Substitutions in a minibinder against tRNA pseudouridine synthase C

The target was tRNA pseudouridine synthase C from Myxococcota, or possibly one domain of it, an enzyme that converts uridine to pseudouridine in tRNA. Its site combined strands from near both ends of the chain with neighboring helices and loops.

Target sequence: MSPTIEVLYADDHVVVANKPSGMLVHRGWAQDKRTAMDEVRDAVGQRVHPLHRLDRGTSGALLFALDADVARDLAGAFERGEVGKRYVALVRGHLRRTGRLEHPVPSRERGPRVPAATSLRPIASSPHARCSLVEAQPHTGRLHQIRRHLKHLSHPIVGDVRYGDGRVNRHFREHHGLTRLALHAFALAFRHPQRGWLTVYAPLPPDLRMAWQALGVAPTDLESRANQPWTDDTPIATPDPPTPRCPP

Starting sequence of the 63-residue minibinder: MRYRLRQVRIRSFKLRIFRLVGKIETPRAEIEIHVDKRGIILLRIYDKDTNRAFLRFYRLEEE

The two are predicted to dock like this:
């Protein structure tokens, strides 16, 4: 039995799936593993059009269109920053700042820096380890944007192999059972062609829920947060980027 | 003696095989009721207060 993907919402125009961690959105180079696009196509029994991506290690809400006209309109909405994206992440340390971070990031692996903005706020601090849960709302869709922005604030995401700390990641893996990038897209809001604004909630997958419960940070209100808008335009002031050392 | 709707998981489905058979509208929610030839009931639910949209699948069963 092939693994199936959870479909959170679907109609004649769109499909929203809950992508598991470790799955690519669509094919790149010649790789033989099934992608989220493959799983969604099979789940709904028709061709789907990709509109955006989540990193391989990220879980959560992923939107596809079911026809070319809807795909064009929604792709434009993503490009114009008109899609609401909300994430929850477990970060190292206790983030104390709330507000909007504007900090340029590379456009591609070796590309020039381009504008990027993410609104951030702490949700919970662990009583058992030096980590905290943070809500993130990216206003742009740059490669690894949330991961880079949280590293820039010296609060890298736990389980992040590229922007985190190997010693910290090993500690959380060995002592708290957290073996993946601790980043989940829990809500996606967009303008549906017939219904206007829709919000689709993606529940935490068991791997995050269990680890976060053990750490005393599992949110009890994540679904209700998805139902309520969040806007915070208070700037987060940052210095020029240092070469950070990973604290303990 | 009685019937109930039991929520089920559908591993694979084709949206076009579900037929709209009814719509319930309340001040809080809009619910489209769809069925397929197997008797699976798909509810497409829209919460007007939160703009939340989601699906539920059910099968009618005898108790």
């Amino acid at each position: 039995m092939s693994p199936t993907i959870e479909v959170l919402y679907a109609d004649d125009h769109v499909v929203v799936a809950n992508k598991p961690s470790g799955m690519l959105v669509h094919r790149g180079w010649a790789q033989d593993k099934r992608t989220a696009m493959d799983e969604v196509r099979d789940a709904v029994g028709q061709r789907v059009h990709p509109l955006h991506r989540l990193d391989r290690g990220t879980s959560g809400a992923l939107l596809f269109a079911l026809d070319a006209d809807v795909a064009r309109d929604l792709a434009g909405a993503f490009e114009r920053g008109e899609v609401g994206k909300r994430y929850v992440a477990l970060v190292r340390g206790h983030l104390r700042r709330t507000g909007r971070l504007e900090h340029p990031v590379p456009s591609r692996e070796r590309g020039p820096r381009v504008p990027a903005a993410t609104s951030l706020r702490p949700i919970a601090s662990s009583p058992h380890a030096r980590c905290s849960l943070v809500e993130a709302q990216p206003h742009t869709g740059r490669l690894h944007q949330i991961r880079r922005h949280l590293k820039h604030l010296s609060h890298p995401i736990v389980g992040d192999v590229r922007y985190g700390d190997g010693r910290v990641n090993r500690h959380f893996r060995e002592h708290h059972g957290l073996t993946r990038l601790a980043l989940h897209a829990f809500a996606l809001a967009f303008r549906h062609p017939q219904r206007g604004w829709l919000t689709v909630y993606a529940p935490l997958p068991p791997d995050l829920r269990m680890a976060w419960q053990a750490l005393g940070v599992a949110p009890t209100d994540l679904e209700s947060r998805a139902n309520q808008p969040w806007t915070d335009d208070t700037p987060i002031a940052t210095p020029d980027p240092p070469t950070p050392r990973c604290p303990p | 003696m009685r019937y109930r709707l039991r929520q089920v998981r559908i591993r694979s489905f084709k949206l076009r095989i579900f037929r709209l058979v009814g719509k319930i509208e309340t001040p809080r929610a809009e619910i489209e009721i769809h069925v397929d030839k197997r008797g699976i009931i798909l509810l497409r639910i829209y919460d007007k207060d939160t703009n939340r949209a989601f699906l539920r699948f059910y099968r009618l069963e005898e108790e």

In the starting model, binder N51 and A53 made backbone hydrogen bonds with target T199. Binder R44, A53 and L55 gathered around target Y9, binder E30 and E32 formed salt bridges with target R195, and a binder loop carrying F13, K14 and L15 lay against target V7, G45 and A10. All structures and changes in binding described here were computed, and none was measured. Each design was made from, and compared with, the best sequence so far, called the template.

The first design changed K to V at position 14, and predicted affinity decreased sharply. The binder's lysine had rested against target G45, whereas the valine variant could not be placed on the target with confidence. Valine branches close to the backbone and may have restricted the shape of the loop. The starting sequence remained the template.

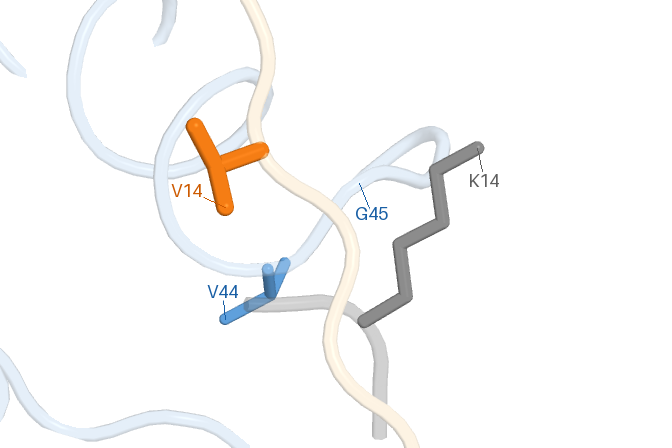
K to V at position 14, overlaid on the template's pose near target V44 and G45, with the old side chain in gray, the new one in orange and target residues in blue. Here and below, any dashes link polar atoms that lie close in one sampled model; the discussion ignores those that don't recur across predictions.

With R to K at position 16, predicted affinity increased. The arginine in this binder loop had only grazed target G45, and the lysine made no lasting contact, so the contacts did not explain the gain. This design became the template.

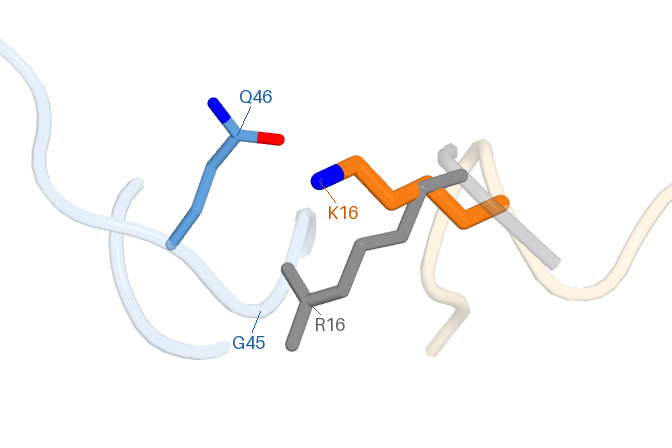
R to K at position 16, with target G45 and Q46.

Combining R to K at position 9 with K to Y at position 14 was predicted to be severely damaging. Binder R9 had brushed target E6, and binder K14 had lain lightly against target A43, V44 and G45. No reliable arrangement of the new complex emerged. An aromatic ring may have been hard to accommodate at the end of that target helix, although the two substitutions were not separated here. Neither was kept.

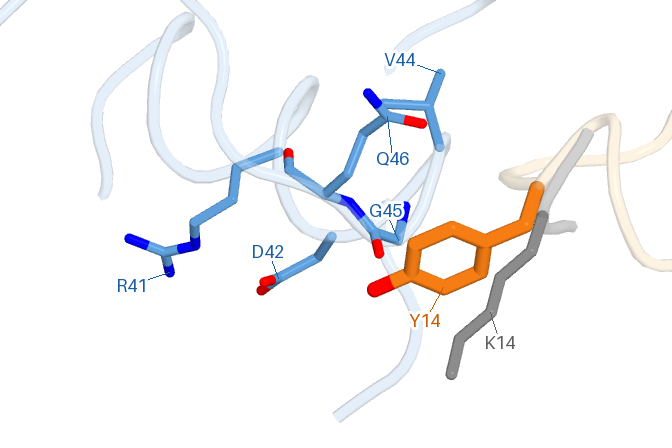
K to Y at position 14, overlaid on the template's pose near target R41, D42, V44, G45 and Q46.

The pairing of S to R at position 12 with L to T at position 55 was predicted to stabilize the complex. In the binder's loop, serine had scarcely reached target P3, D42 and A43, while the longer, positive arginine lay against D42 and formed a salt bridge with it. On the binder's fifth strand, threonine kept leucine's backbone hydrogen bond to target L8 and its contact with Y9, but traded packing against L8 for a hydrogen bond to the backbone of target A10.

Elsewhere, binder R9 settled against target E6, and binder F13 against target A43 and V44. Either new polar interaction, or the closer fit of the loop, could have accounted for the gain. Both substitutions entered the template.

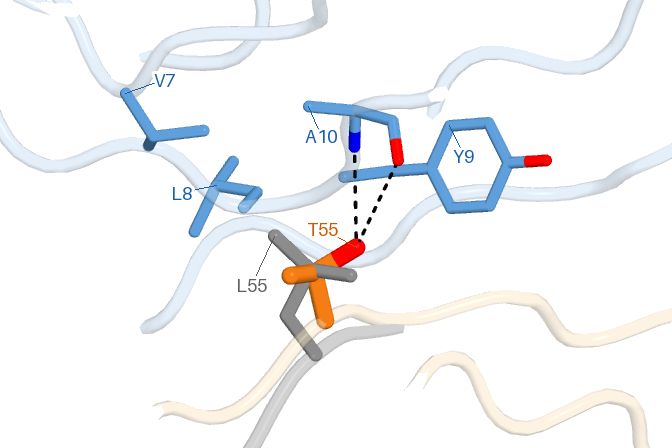
L to T at position 55, with target V7, L8, Y9 and A10.

Changing R to N at position 44 gave a design that was superior by the score. On the binder's fourth strand, arginine had touched target Y9 and D11 and hydrogen-bonded to the backbone of A10. Asparagine gave up D11 but preserved the other interactions, suggesting that a short amide could do the job without a long, flexible chain having to be held still.

The loop's contacts also shifted. Binder F13 gained a backbone hydrogen bond with target G45, and binder K16 met target Q46, while binder R9 eased away from target E6 and binder R12 came near the like charge of target R34. N44 was carried forward.

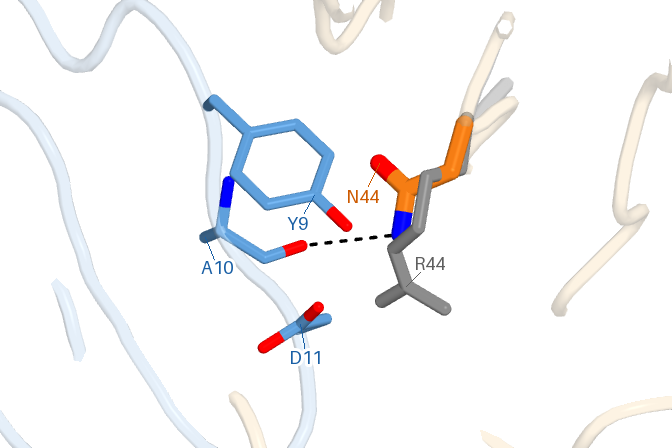
R to N at position 44, with target Y9, A10 and D11.

A charge reversal, E to R at position 30, was predicted to be tolerated. The glutamate on the binder's third strand had formed a salt bridge with target R195, and the arginine found no stable partner. Binder Y46 gained a hydrogen bond to R195, which, with binder E32 still present, may have offset the loss. The template stayed as it was.

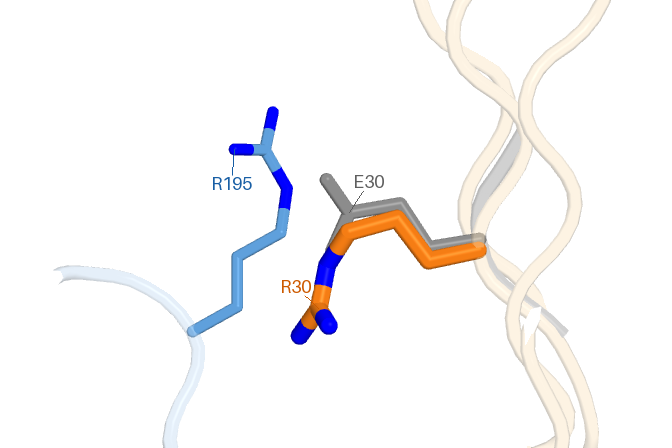
E to R at position 30, with target R195.

After R to K at position 11, predicted affinity was essentially unchanged. Either side chain lay against target T4, so this loop contact apparently did not need arginine's guanidinium group. The substitution was not adopted.

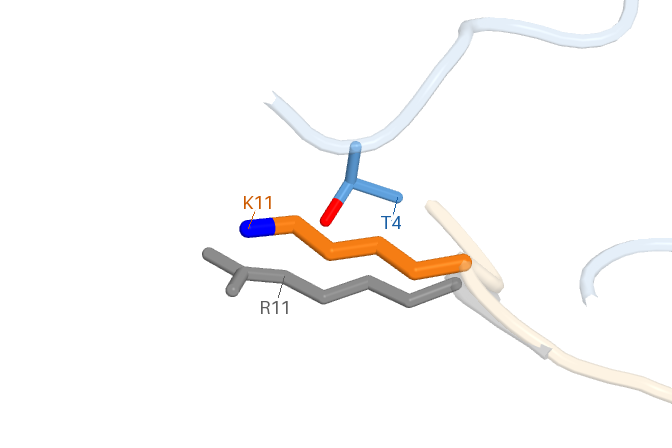
R to K at position 11, with target T4.

Together, K to L at position 16 and Y to E at position 46 were predicted to destabilize the complex greatly. Binder K16 had touched target Q46. Binder Y46, on the fourth strand, had hydrogen-bonded to target Y9 and fitted against Y9, R195 and L198. The variant's placement was too uncertain to give new contacts. Putting a charge where a ring had covered largely nonpolar surface was a plausible cause, but the leucine could also have contributed. The design was set aside.

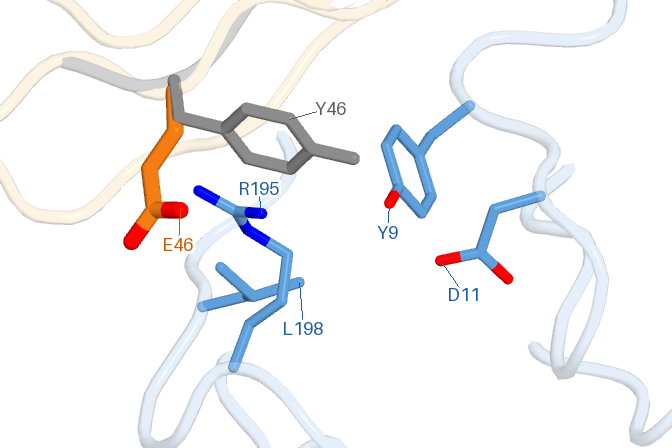
Y to E at position 46, overlaid on the template's pose near target Y9, D11, R195 and L198.

The design with F to Q at position 54 was level with the template by the score. Both side chains only skimmed target L8 and Y9, consistent with a strand position facing away from the interface. Binder R52 lost its contacts with target T199 and N227 at no evident cost. The template kept F54.

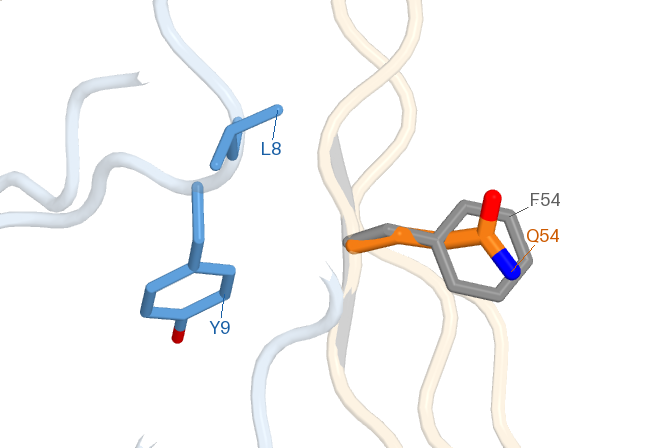
F to Q at position 54, with target L8 and Y9.

Substituting K to G at position 14 left predicted affinity about the same. Lysine had made only glancing contact with target V44. Glycine formed a backbone hydrogen bond with target A43, while binder F13 lost its own with target G45. The lysine side chain therefore seemed dispensable, and the earlier result with valine more likely reflected an awkward shape than a missing charge. The template was unchanged.

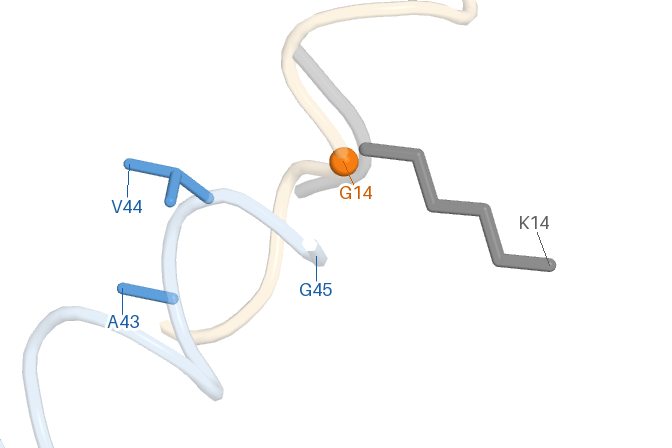
K to G at position 14, with target A43, V44 and G45.

When K to G at position 14 was joined by Y to F at position 46, the pair was predicted to be tolerated. Glycine brought the same exchange of backbone hydrogen bonds. Phenylalanine lost the hydrogen bond to target Y9 but still fitted against Y9, R195 and L198, which suggested that the ring mattered more than its hydroxyl. Neither substitution was retained.

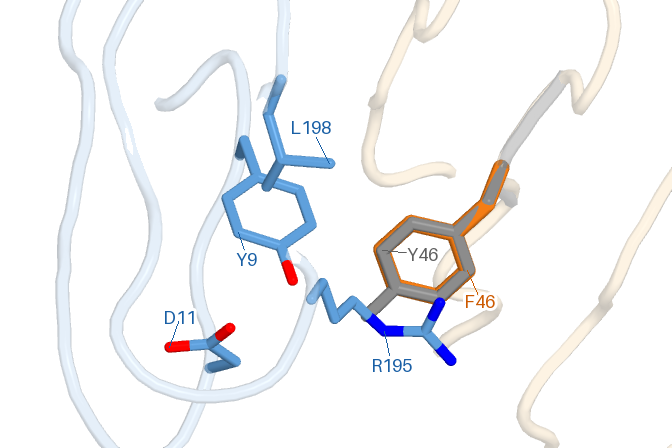
Y to F at position 46, with target Y9, D11, R195 and L198.

A design carrying R to K at position 11 and Y to F at position 46 was predicted neither to stabilize nor to destabilize the complex. Lysine maintained the contact with target T4, and phenylalanine again covered target Y9, R195 and L198 without the hydrogen bond. Each preserved the old packing and added nothing, and the template stood.

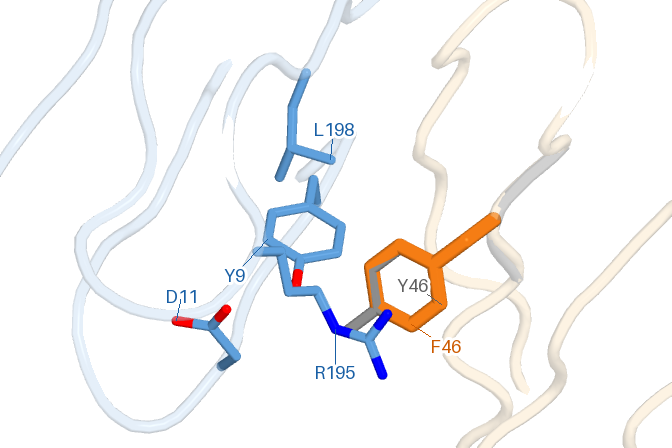
Y to F at position 46, beside target Y9, D11, R195 and L198.

Next, R to K at position 11 was combined with F to Y at position 54, and predicted affinity hardly moved. Binder K11 still met target T4. The tyrosine stayed at the fringe of target L8 and Y9, where its added hydroxyl gained no hydrogen bond. This pair was not carried forward.

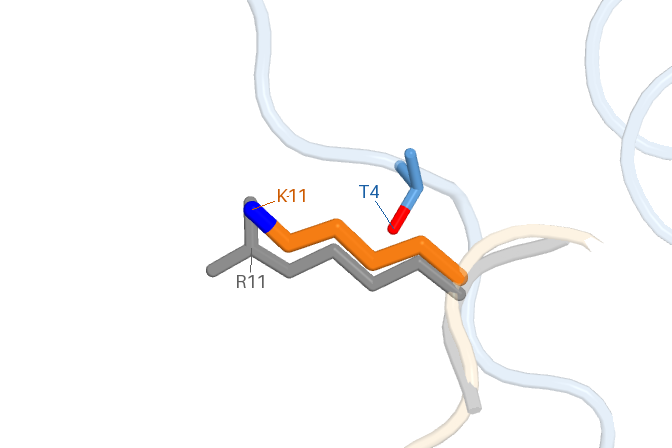
R to K at position 11, beside target T4.

The combination of R to K at position 9 and R to Q at position 52 was comparable to the template by the score. Lysine lost arginine's faint contact with target E6. On the fifth strand, binder R52 had stretched across target T199, Y201, E223 and N227, with a salt bridge to E223 and a hydrogen bond to N227. Glutamine reached only E223 and N227 but hydrogen-bonded to both, so the salt bridge appeared unnecessary. The template kept both arginines.

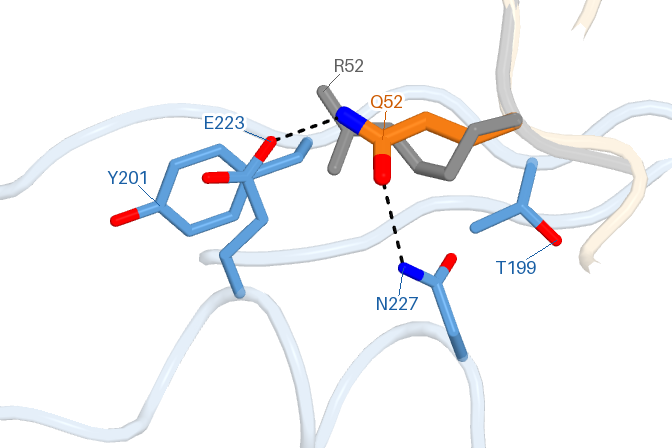
R to Q at position 52, with target T199, Y201, E223 and N227.

On the binder's second strand, R to K at position 19 was predicted to be neutral. Neither residue made a persistent contact with the target, and the positive charge was conserved. R19 stayed.

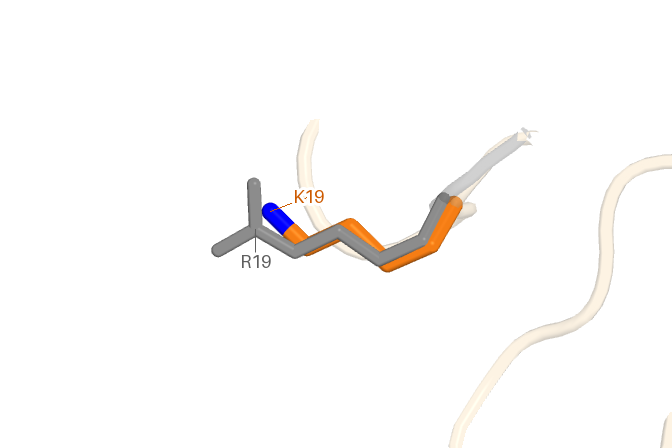
R to K at position 19, with no target residue near enough to be drawn.

Predicted affinity held steady with R to A at position 9. Alanine gave up the marginal contact with target E6, implying that the long basic side chain had contributed little from this part of the loop. The template was not altered.

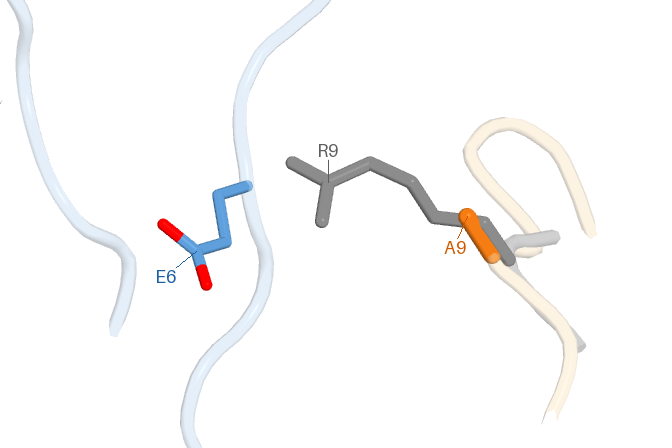
R to A at position 9, with target E6.

The design with F to V at position 13 and Y to E at position 46 was far inferior by the score. Binder F13 had nestled among target V7, A43 and V44, with backbone hydrogen bonds to A43 and G45, and valine retained only the bond to A43. Binder E46 formed a salt bridge with target R195 and still touched L198, but it had no hold on target Y9.

Binder N44 also lost its packing against target Y9, and binder R12 its packing against target D42. R12 did move clear of target R34, and binder K14 gained a backbone hydrogen bond with target A43. The new polar contacts apparently could not replace the aromatic packing, though the cost could not be divided between the two rings. Both stayed in the template.

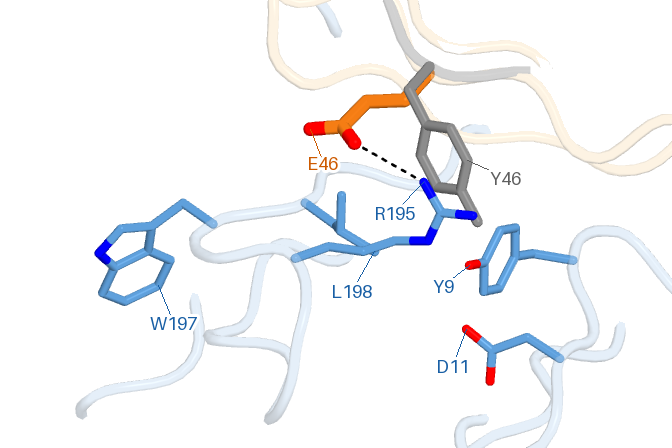
Y to E at position 46, with target Y9, D11, R195, W197 and L198.

Changing R to A at position 52 was predicted to be tolerated. Alanine gave up the salt bridge with target E223, the hydrogen bond to N227 and the contact with Y201, and only brushed T199 and N227. Binder L15 also lost its packing against target V44. A side chain with many contacts thus seemed to add little, perhaps because exposed polar interactions barely repay the cost of displacing water. The substitution was not taken up.

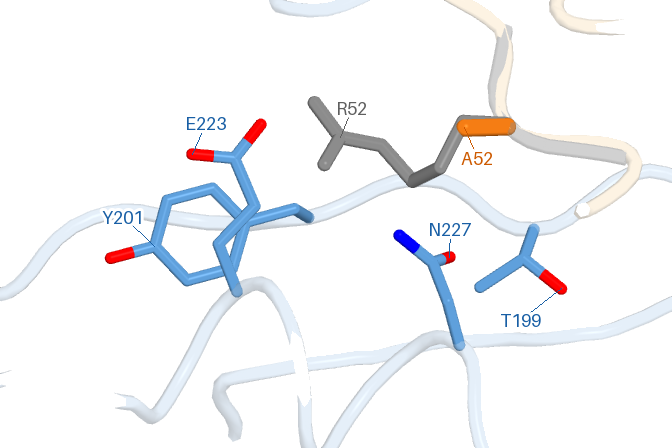
R to A at position 52, with target T199, Y201, E223 and N227.

The best design overall was the fifth, which carried S to R at position 12, R to K at position 16, R to N at position 44 and L to T at position 55. It was far superior to the starting sequence by the score, and its interface was predicted with confidence.

Its sequence: MRYRLRQVRIRRFKLKIFRLVGKIETPRAEIEIHVDKRGIILLNIYDKDTNRAFTRFYRLEEE

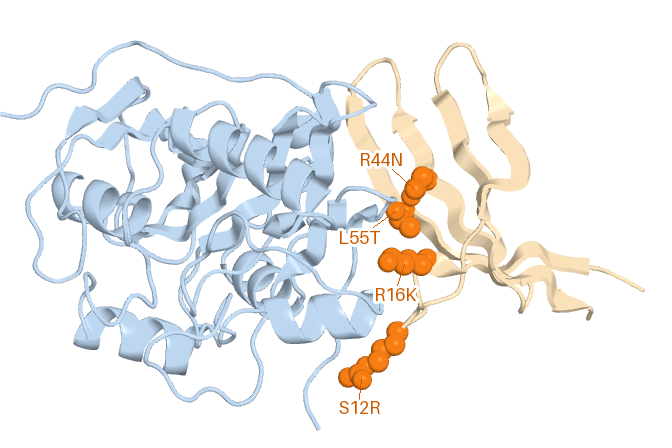
The whole final complex, with the target in pale blue, the binder in pale orange and the side chains that differ from the start as orange spheres.

Against this target, the predictions favored a binder whose fifth strand made backbone hydrogen bonds to target T199 and L8, and whose side chains surrounded target Y9. That meant an aromatic ring at binder position 46, either Y or F, and short polar residues able to hydrogen-bond to the backbone of target A10, namely N44 and T55. In the binder's loop, they favored F13 against target V7, A43 and V44, lysine over arginine at position 16, and R12 beside target D42, although R12 and T55 were only tested together. Binder L15, E32, T50, N51 and A53 also made contacts but were never varied.

Binder positions 9, 11, 19, 30, 52 and 54 could each be changed without predicted gain or loss, even where a salt bridge disappeared. What the predictions disfavored was valine, and probably tyrosine, at position 14, where lysine or glycine served. They also went strongly against both designs with glutamate at position 46, one of which lost F13 as well, and so favored keeping rings at 13 and 46 over trading them for a smaller side chain or a new charge pair.